ThiS is a small sulfur carrier protein involved in thiamine biosynthesis, and the version targeted here came from Acidobacteriota. The site combined a charged stretch of lysine, aspartate and arginine with a largely hydrophobic surface leading into the glycine-rich tail.

Target sequence: MPLTLVLNGQPRTFDTLSQPVSLDLVVVELGLKGDRVAVEHNGVIVPRSAWAQTSVTADDRLEVVHFVGGGSQS

The starting binder, an antibody Fv: VH: QVQLVQSGAEVKKPGASVKVSCKASGYTFTDYFIEWVRQAPRQGLEWMGEIDAEDGETRLNQKFKDRVTMTRDTSTSTVYMELSSLRSEDTAVYYCARFGPKLPLAYWGQGTLVTVSS VL: DIVMTQTPLSLSVTPGQPASISCRSSQSLLDTLGVHLLYWYLHKPGQPPQLLIYEASNRASGVPDRFSGSGSGTDFTLKISRVEAEDVGVYYCMQGNEFPDTFGGGTKVEIK

Predicted complex (target, then binder):
């Protein structure tokens, strides 16, 4: 049965993943640069070093945002 | 407050190497990658690569892969970029930078001018 | 590598008049999250680059609202509604979709 999550407020179904699955594998399946995104799982920010130990199941809530690159002048 | 402070300007001859440091403060050093970007007068901005401060693994622009080495020292919260076999076209300002999703805008070092002249 | 092409190469603008800079990418910058990974920077001599716009259309913190970004897919535009003297410098677009990150060739903006 495909895994369905709420990703950035919208249902997202992963046909190739079955729960339970680690968060790092979800990020890979999304095709994202893992070093360039931040992830919040069910309201908790999960650092990249903990993604492989974070279990993701159906209807879990992920917020994934890209890091903002470059500099600024103050 | 996040700061990235780079080492001073360098003048080098062709064929030499240069090592630029970038000392981070105001945040947990190992939580973020450090990026390197250079600006050459004729080339504009150019991404050189990045290093994971936690484990020292790098991703390097293929253009520089054989000539660039990036390292870090977690005890001093410092990243190093070394460029070898310098050429005149390597004359540029070299910047380190950090990204972050929920912090103020990404932070850049002040830049390090490297001049390669014979 | 994704090629980023900016036009024009330079722009001389009367103060108070609008300016528009185009950036085209060799492939779509839309990612799986529905985000366009296109960024605009302003680089003034003697300073680090300054992020103006991230993800095609979002102004970075502290950037005046006269700056706006738009576009999708492979075509993107930075607009300055009323150019001021402090806006002088070289503007770069950058893509973050694939490594290596790549920049456009730059657009020099001057006051005439």
């Amino acid at each position: 049965m495909p895994l369905t999550l709420v990703l950035n407020g919208q249902p997202r179904t992963f046909d190739t993943l079955s729960q339970p699955v680690s968060l790092d594998l979800v990020v890979v399946e999304l095709g994202l640069k893992g070093d360039r995104v931040a992830v919040e799982h069910n309201g908790v920010i999960v650092p990249r070093s903990a993604w492989a130990q974070t279990s993701v199941t159906a209807d879990d809530r992920l917020e994934v945002v890209h890091f903002v690159g470059g500099g600024s002048q103050s | 407050q996040v700061q990235l402070v780079q080492s001073g300007a360098e003048v080098k001859k062709p064929g030499a190497s240069v090592k630029v440091s970038c000392k981070a403060s105001g945040y947990t050093f190992t939580d973020y990658f450090i990026e390197w970007v250079r600006q050459a007068p004729r080339q504009g901005l150019e991404w050189m690569g990045e290093i994971d401060a936690e484990d020292g693994e790098t991703r390097l622009n293929q253009k520089f892969k054989d000539r660039v080495t990036m390292t870090r020292d977690t005890s001093t919260s410092t990243v190093y970029m070394e460029l070898s076999s310098l050429r005149s076209e390597d004359t540029a300002v070299y910047y380190c930078a950090r990204f972050g999703p929920k912090l103020p805008l990404a932070y850049w070092g002040q830049g390090t001018l490297v001049t390669v002249s014979s | 590598d994704i090629v980023m092409t900016q036009t024009p190469l330079s722009l001389s603008v009367t103060p108070g008049q609008p300016a528009s800079i185009s950036c085209r990418s060799s492939q779509s910058l839309l990612d799986t999250l529905g985000v366009h990974l296109l960024y605009w920077y302003l680089h003034k001599p003697g300073q680090p680059p300054q992020l103006l716009i991230y993800e095609a259309s979002n102004r970075a913190s502290g950037v005046p609202d006269r700056f706006s970004g738009s576009g999708s897919g492979t075509d993107f535009t930075l607009k300055i509604s009323r150019v001021e003297a402090e806006d002088v410098g070289v503007y770069y677009c950058m893509q973050g979709n694939e490594f290596p990150d790549t920049f456009g060739g730059g657009t020099k903006v001057e006051i005439k």

Binder residues are marked HC (heavy chain) or LC (light chain) and numbered sequentially along each chain; residues without a prefix belong to the target. All structures and outcomes here came from computational prediction, with nothing measured at the bench. Each step made one or two substitutions in the best design so far, called the current lead.

## Step 1: HC P101->N

Computed binding went up with HC P101->N in CDR-H3, and this variant became the current lead. The proline had grazed A38 and F67, while the asparagine grazed V68. The pose shifted, bringing LC L33 against H66 and taking HC F99 off F67. Removing the rigid proline may have let the loop settle differently, since the asparagine's own contact explained little.

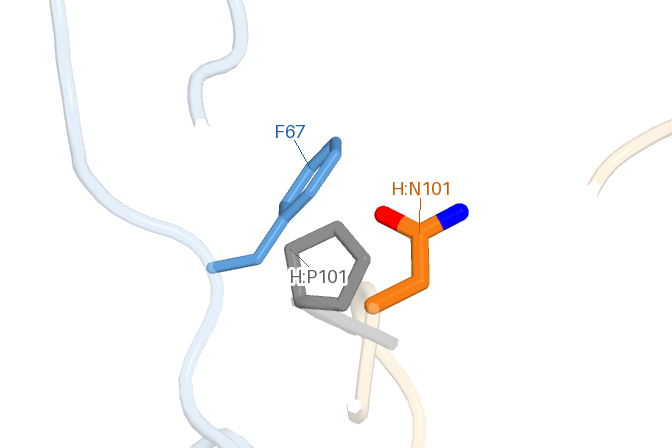
HC P101->N near target F67, with the old binder laid onto the new pose, the old side chain in gray, the new one in orange and the target in blue. Here and below, any dashes link polar atoms that lie close in one sampled model; the text goes by what most predictions agree on, which may be fewer bonds.

## Step 2: HC P104->R and LC L37->R

Pairing HC P104->R with LC L37->R sent computed binding sharply down. The CDR-H3 proline had made no consistent target contact, while the CDR-L1 leucine had rested against H66. No reliable pose emerged afterward. Extra positive charge may have suited this lysine- and arginine-bearing site poorly, but neither substitution could be blamed alone.

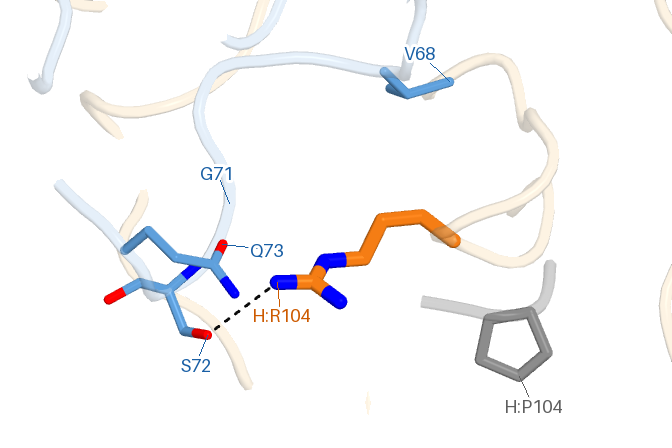
HC P104->R with target V68, G71, S72 and Q73.

## Step 3: HC A106->Y and LC G96->N

With HC A106->Y and LC G96->N, the modelled interface deteriorated. HC position 106, in CDR-H3, had no lasting target contact in either form. In CDR-L3, the glycine's backbone hydrogen bond to K33 gave way to asparagine packing against F67, and the pose shifted. That may have been a poor trade, though the tyrosine could also have contributed.

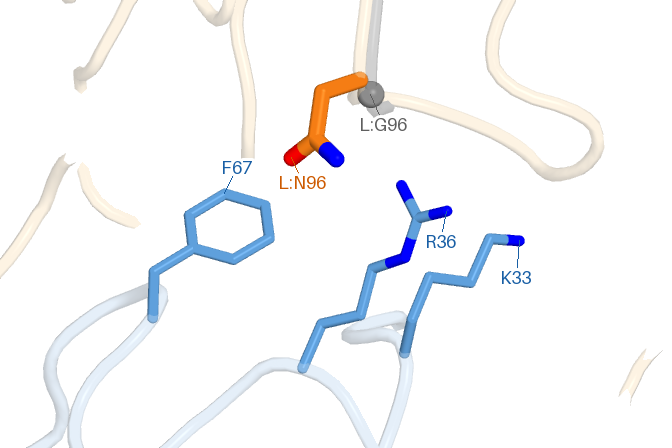
LC G96->N with target K33, R36 and F67.

## Step 4: HC E35->R

The charge reversal HC E35->R in CDR-H1 drove computed binding far down. The glutamate had formed a salt bridge with R36, despite lying near the similarly charged D35. The arginine variant could not be placed with confidence. Any attraction to D35 was probably outweighed by putting a positive charge beside R36.

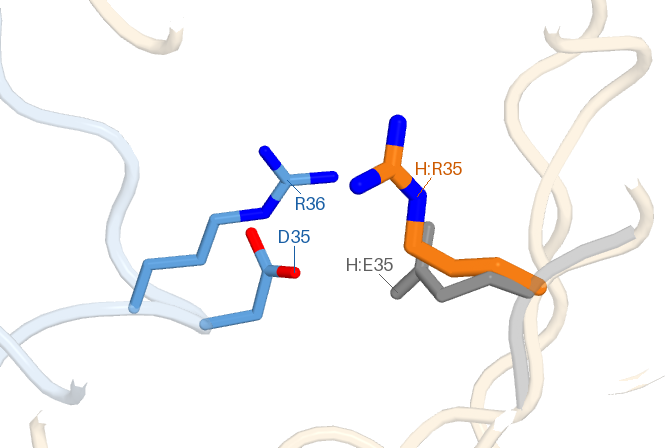
HC E35->R laid onto the earlier pose, beside target D35 and R36.

## Step 5: HC K102->R

HC K102->R in CDR-H3 made the modelled interface deteriorate badly. The lysine had paired with E40 in the starting design but had no stable contact in the current lead. The arginine lay against H66, F67 and V68, with a hydrogen bond between its backbone and that of F67, and the pose shifted. These added contacts did not explain the loss.

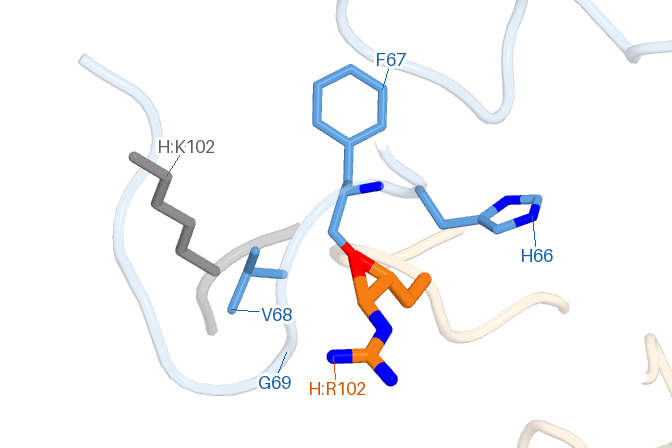
HC K102->R with target H66, F67, V68 and G69, the old binder overlaid on the new pose.

## Step 6: LC G96->N

On its own, LC G96->N lowered computed binding, so this substitution was unfavorable even without the tyrosine of step 3. The pose shifted again, but this time the backbone hydrogen bond to K33 survived. Losing that bond therefore could not account for both results. Glycine's small size or backbone freedom may have been what suited this position.

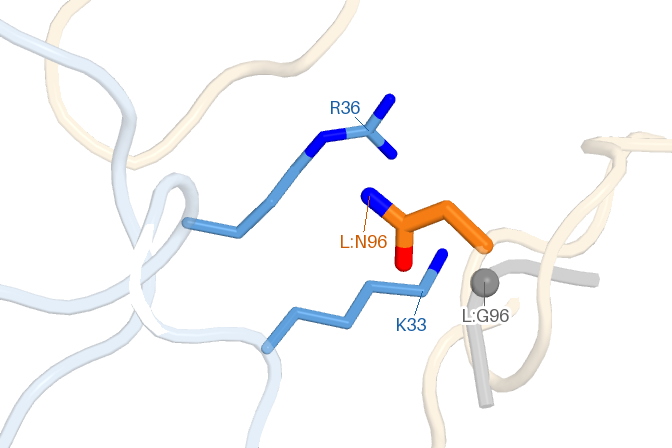
LC G96->N beside target K33 and R36.

## Step 7: HC N101->V and LC-facing loop residue HC L103->H

Computed binding fell after HC N101->V and HC L103->H, both in CDR-H3. The valine brushed F67 and V68, where the asparagine had brushed only V68, and HC position 103 had no regular contact before or after. As the pose shifted, HC F99 returned to F67. Nothing in these contacts clearly accounted for the decline.

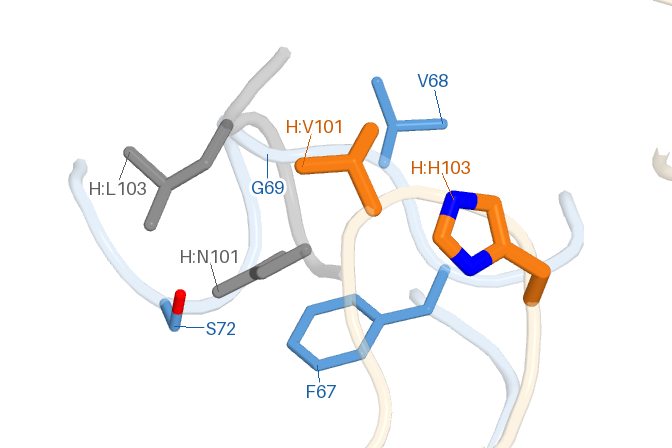
HC N101->V and HC L103->H with target F67, V68, G69 and S72.

## Step 8: LC T32->V and LC Y54->T

The modelled interface deteriorated under LC T32->V and LC Y54->T. In CDR-L1, the threonine had touched L30 and made hydrogen bonds to R12 and the L30 backbone; valine, which lacks a hydroxyl, only packed against L30 and L32. Shortening the framework tyrosine removed its contact with V68, and the pose shifted. Either loss could have mattered.

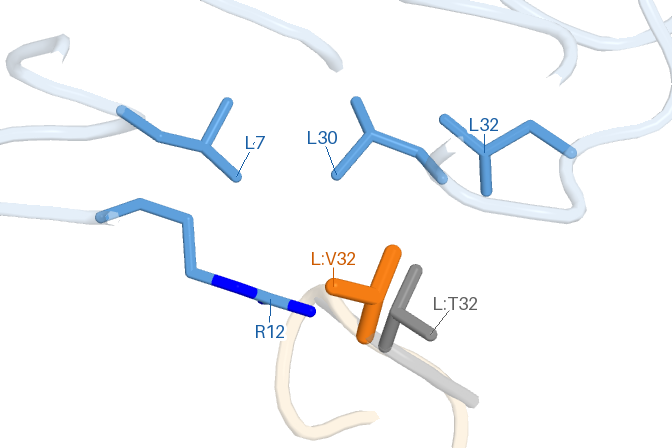
LC T32->V among target L7, R12, L30 and L32.

## Step 9: HC L103->A and LC F99->W

Together, HC L103->A and LC F99->W improved the modelled interface, and both were carried forward. In CDR-L3, tryptophan kept the phenylalanine's packing against K33 and R36 and extended it to D35. The alanine lightly touched F67, where leucine had lacked a steady contact. The pose also shifted, easing the like-charge approach of HC E35 to D35. The broader ring plausibly covered the charged stretch better, but the credit belonged to the pair.

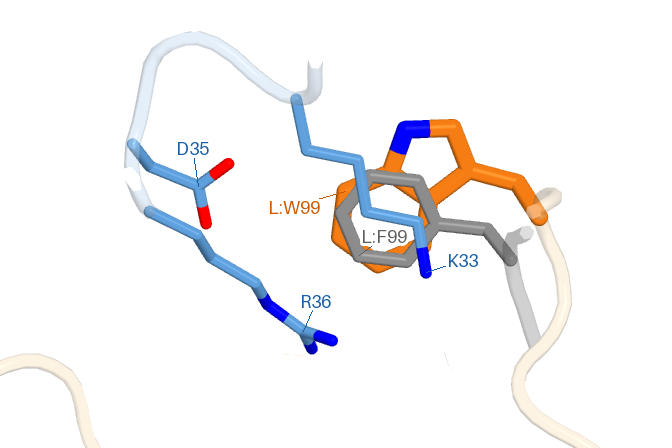
LC F99->W with target K33, D35 and R36.

## Step 10: HC N101->D and LC W99->Y

HC N101->D combined with LC W99->Y brought computed binding down. In the current lead, the asparagine had rested on G69 and hydrogen-bonded to the G70 backbone, whereas aspartate only skimmed H66, F67 and V68. The tyrosine stayed against K33 and hydrogen-bonded to D35 but lacked the tryptophan's packing on R36. Both positions had thus given something up.

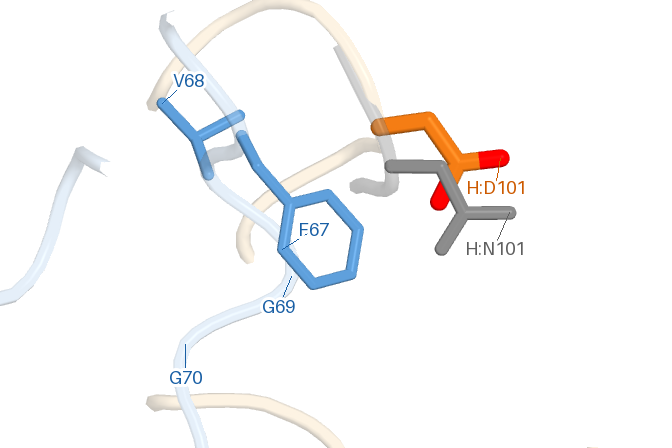
HC N101->D with target F67, V68, G69 and G70.

## Step 11: LC W99->Y

Computed binding also went down with LC W99->Y alone. Tyrosine again kept K33 and exchanged packing on D35 and R36 for a hydrogen bond to D35. Elsewhere, LC T32 lost its bond to R12 and its contact with L32, while gaining a bond to the L30 backbone. The new polar contacts apparently could not replace the tryptophan's broad face.

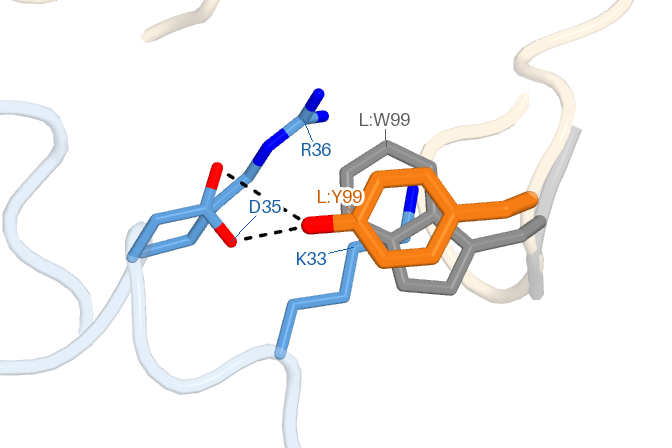
LC W99->Y beside target K33, D35 and R36.

## Step 12: HC F99->Y and HC G100->A

The neighboring CDR-H3 substitutions HC F99->Y and HC G100->A caused the modelled interface to deteriorate. Phenylalanine had packed against R36 and F67, and tyrosine retained only F67. Alanine grazed F67 just as glycine had. Added bulk may have been awkward in this part of the loop, although the two effects were not separated.

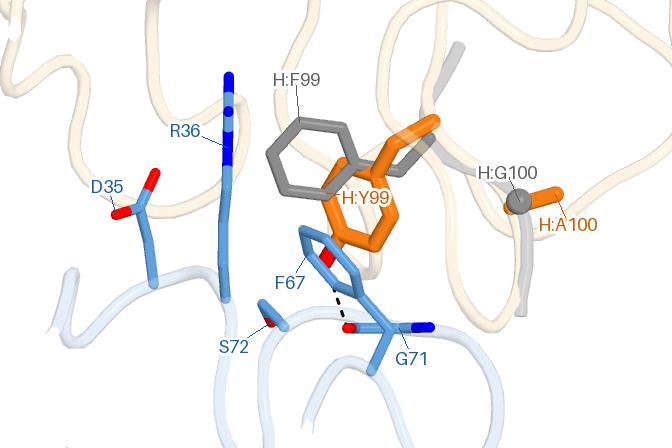
HC F99->Y and HC G100->A with target D35, R36, F67, G71 and S72.

## Step 13: HC D31->T and LC D101->P

Computed binding dropped steeply with HC D31->T and LC D101->P. The CDR-H1 aspartate had only brushed G70 and G71, but the CDR-L3 aspartate had formed salt bridges with K33 and R36. The antibody now took a different pose, with threonine against P47 and proline against F67. The missing salt bridges seemed the likelier cause, though this pair could not establish it.

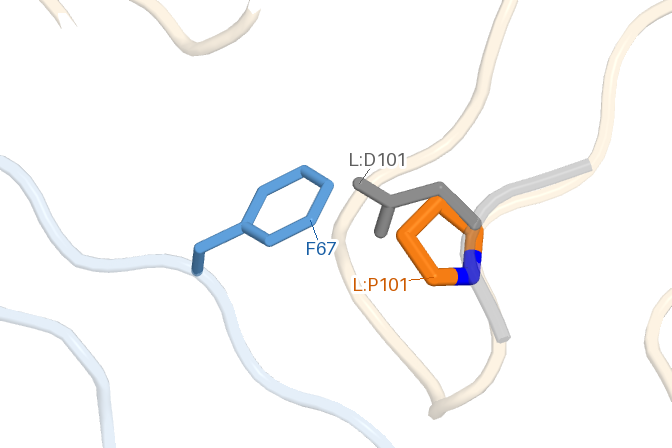
LC D101->P near target F67, with the old binder laid onto the new pose.

## Step 14: LC D101->W

A large fall in computed binding followed LC D101->W. The aspartate that had paired with K33 and R36 became a bulky, neutral ring, and no dependable pose was found. Crowding may have played a part, but together with step 13, the result suggested that this position needed its negative charge.

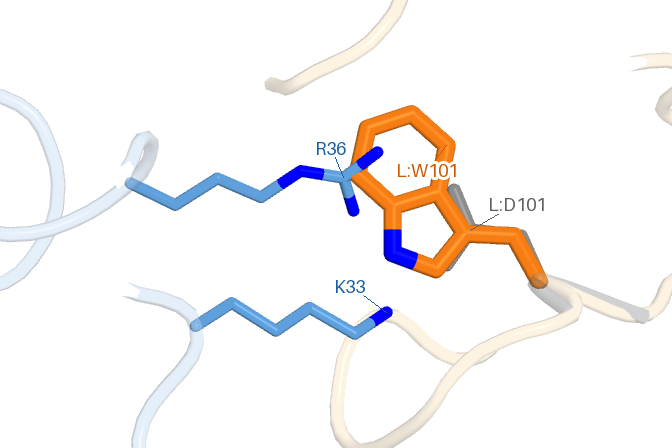
LC D101->W placed on the earlier pose, with target K33 and R36.

## Step 15: HC F33->R and LC W99->R

The modelled interface deteriorated severely with HC F33->R and LC W99->R. In CDR-H1, a ring resting on D35 became a positive charge near R48. The LC arginine formed a salt bridge with D35 but pressed against the positive R36. Meanwhile, R48 switched its salt bridge from HC D52 to HC E57 and came close to HC R59. Repulsion probably outweighed the new attractions.

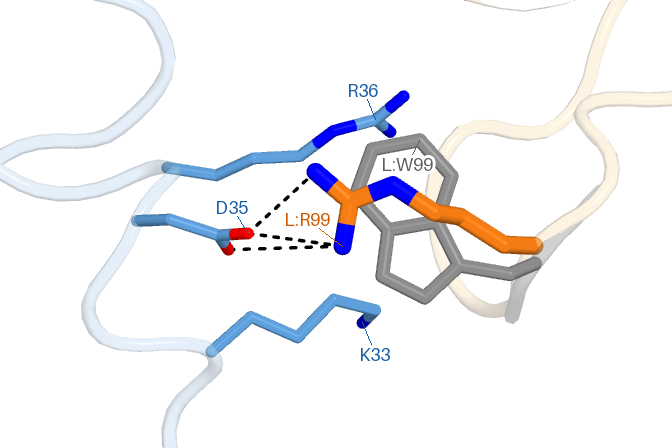
LC W99->R with target K33, D35 and R36, the old binder overlaid on the new pose.

## Step 16: HC F99->G and LC T32->S

HC F99->G and LC T32->S raised computed binding, and both joined the current lead. Glycine gave up the phenylalanine's packing against R36 and F67 and only grazed V68. Serine stayed against L30, lost the L32 contact, bonded to R12 through a backbone hydrogen bond and gained a bond to the L30 backbone. Extra room in CDR-H3 or a better polar fit in CDR-L1 could have been responsible.

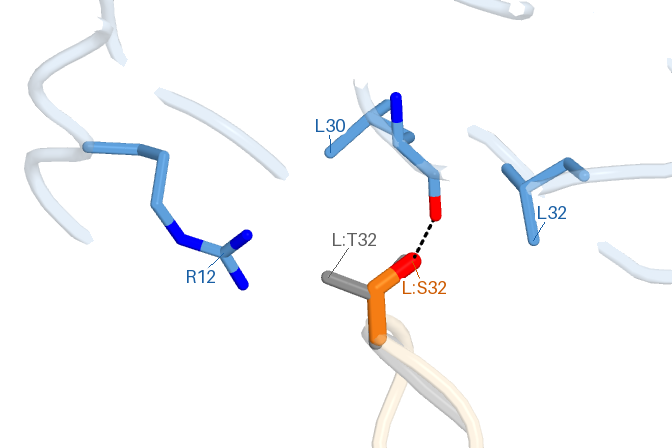
LC T32->S with target R12, L30 and L32.

## Step 17: HC G100->R

With HC G100->R, computed binding went down substantially. Glycine and arginine each made only glancing contact with V68, so the contacts offered no explanation. The loop may have needed glycine's flexibility or small size, which would also fit the alanine result in step 12.

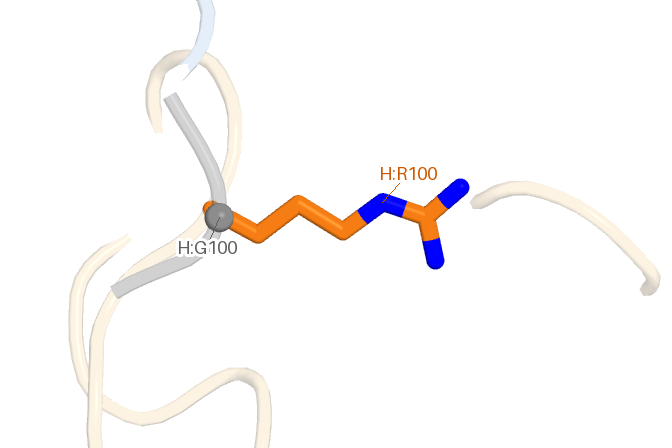
HC G100->R, with no target residue close enough to be drawn.

## The final design and the target's preferences

The best design was the one from step 16, with computed binding far above that of the start and a confidently predicted interface. It carried HC F99->G, HC P101->N, HC L103->A, LC T32->S and LC F99->W.

Final sequence: VH: QVQLVQSGAEVKKPGASVKVSCKASGYTFTDYFIEWVRQAPRQGLEWMGEIDAEDGETRLNQKFKDRVTMTRDTSTSTVYMELSSLRSEDTAVYYCARGGNKAPLAYWGQGTLVTVSS VL: DIVMTQTPLSLSVTPGQPASISCRSSQSLLDSLGVHLLYWYLHKPGQPPQLLIYEASNRASGVPDRFSGSGSGTDFTLKISRVEAEDVGVYYCMQGNEWPDTFGGGTKVEIK

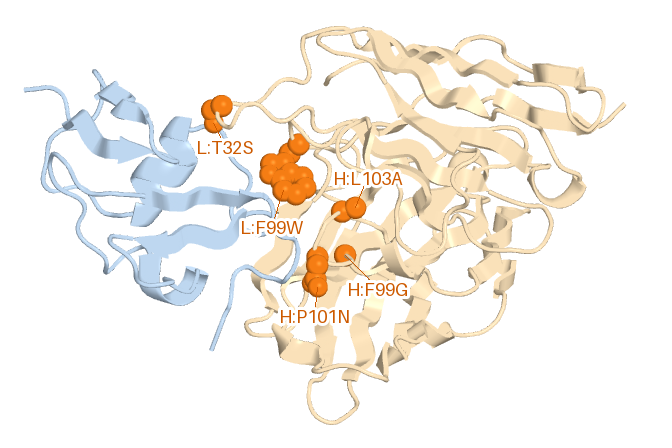
The whole final complex, with the target in pale blue, the binder in pale orange and side chains that differ from the start as orange spheres.

At the charged stretch, the predictions favored acidic side chains facing the target's basic ones: LC D101 with K33 and R36, HC E35 with R36, and HC D52 with R48. Aromatic rings covered the same region, with LC W99 across K33, D35 and R36, and HC F33 against D35 and R48. Nearby, glycine was preferred to asparagine at LC position 96.

On the hydrophobic surface, LC L33 lay against L7, L32, V64 and H66, while LC V35 and LC L37 also packed against H66 and LC D31 hydrogen-bonded to it. Most of these were never varied. The favored designs kept a small hydroxyl side chain at LC position 32, beside R12 and L30. In CDR-H3, the best combination had small residues at HC positions 99, 100 and 103, with HC N101 resting on F67 and pairing its backbone with that of V68.

The predictions disfavored replacing the acids that faced K33 and R36, exchanging LC W99 for tyrosine, and adding bulk to CDR-H3. Above all, they argued against new arginines at the positions tried, since every variant that introduced one had far lower computed binding, even when it made more contacts.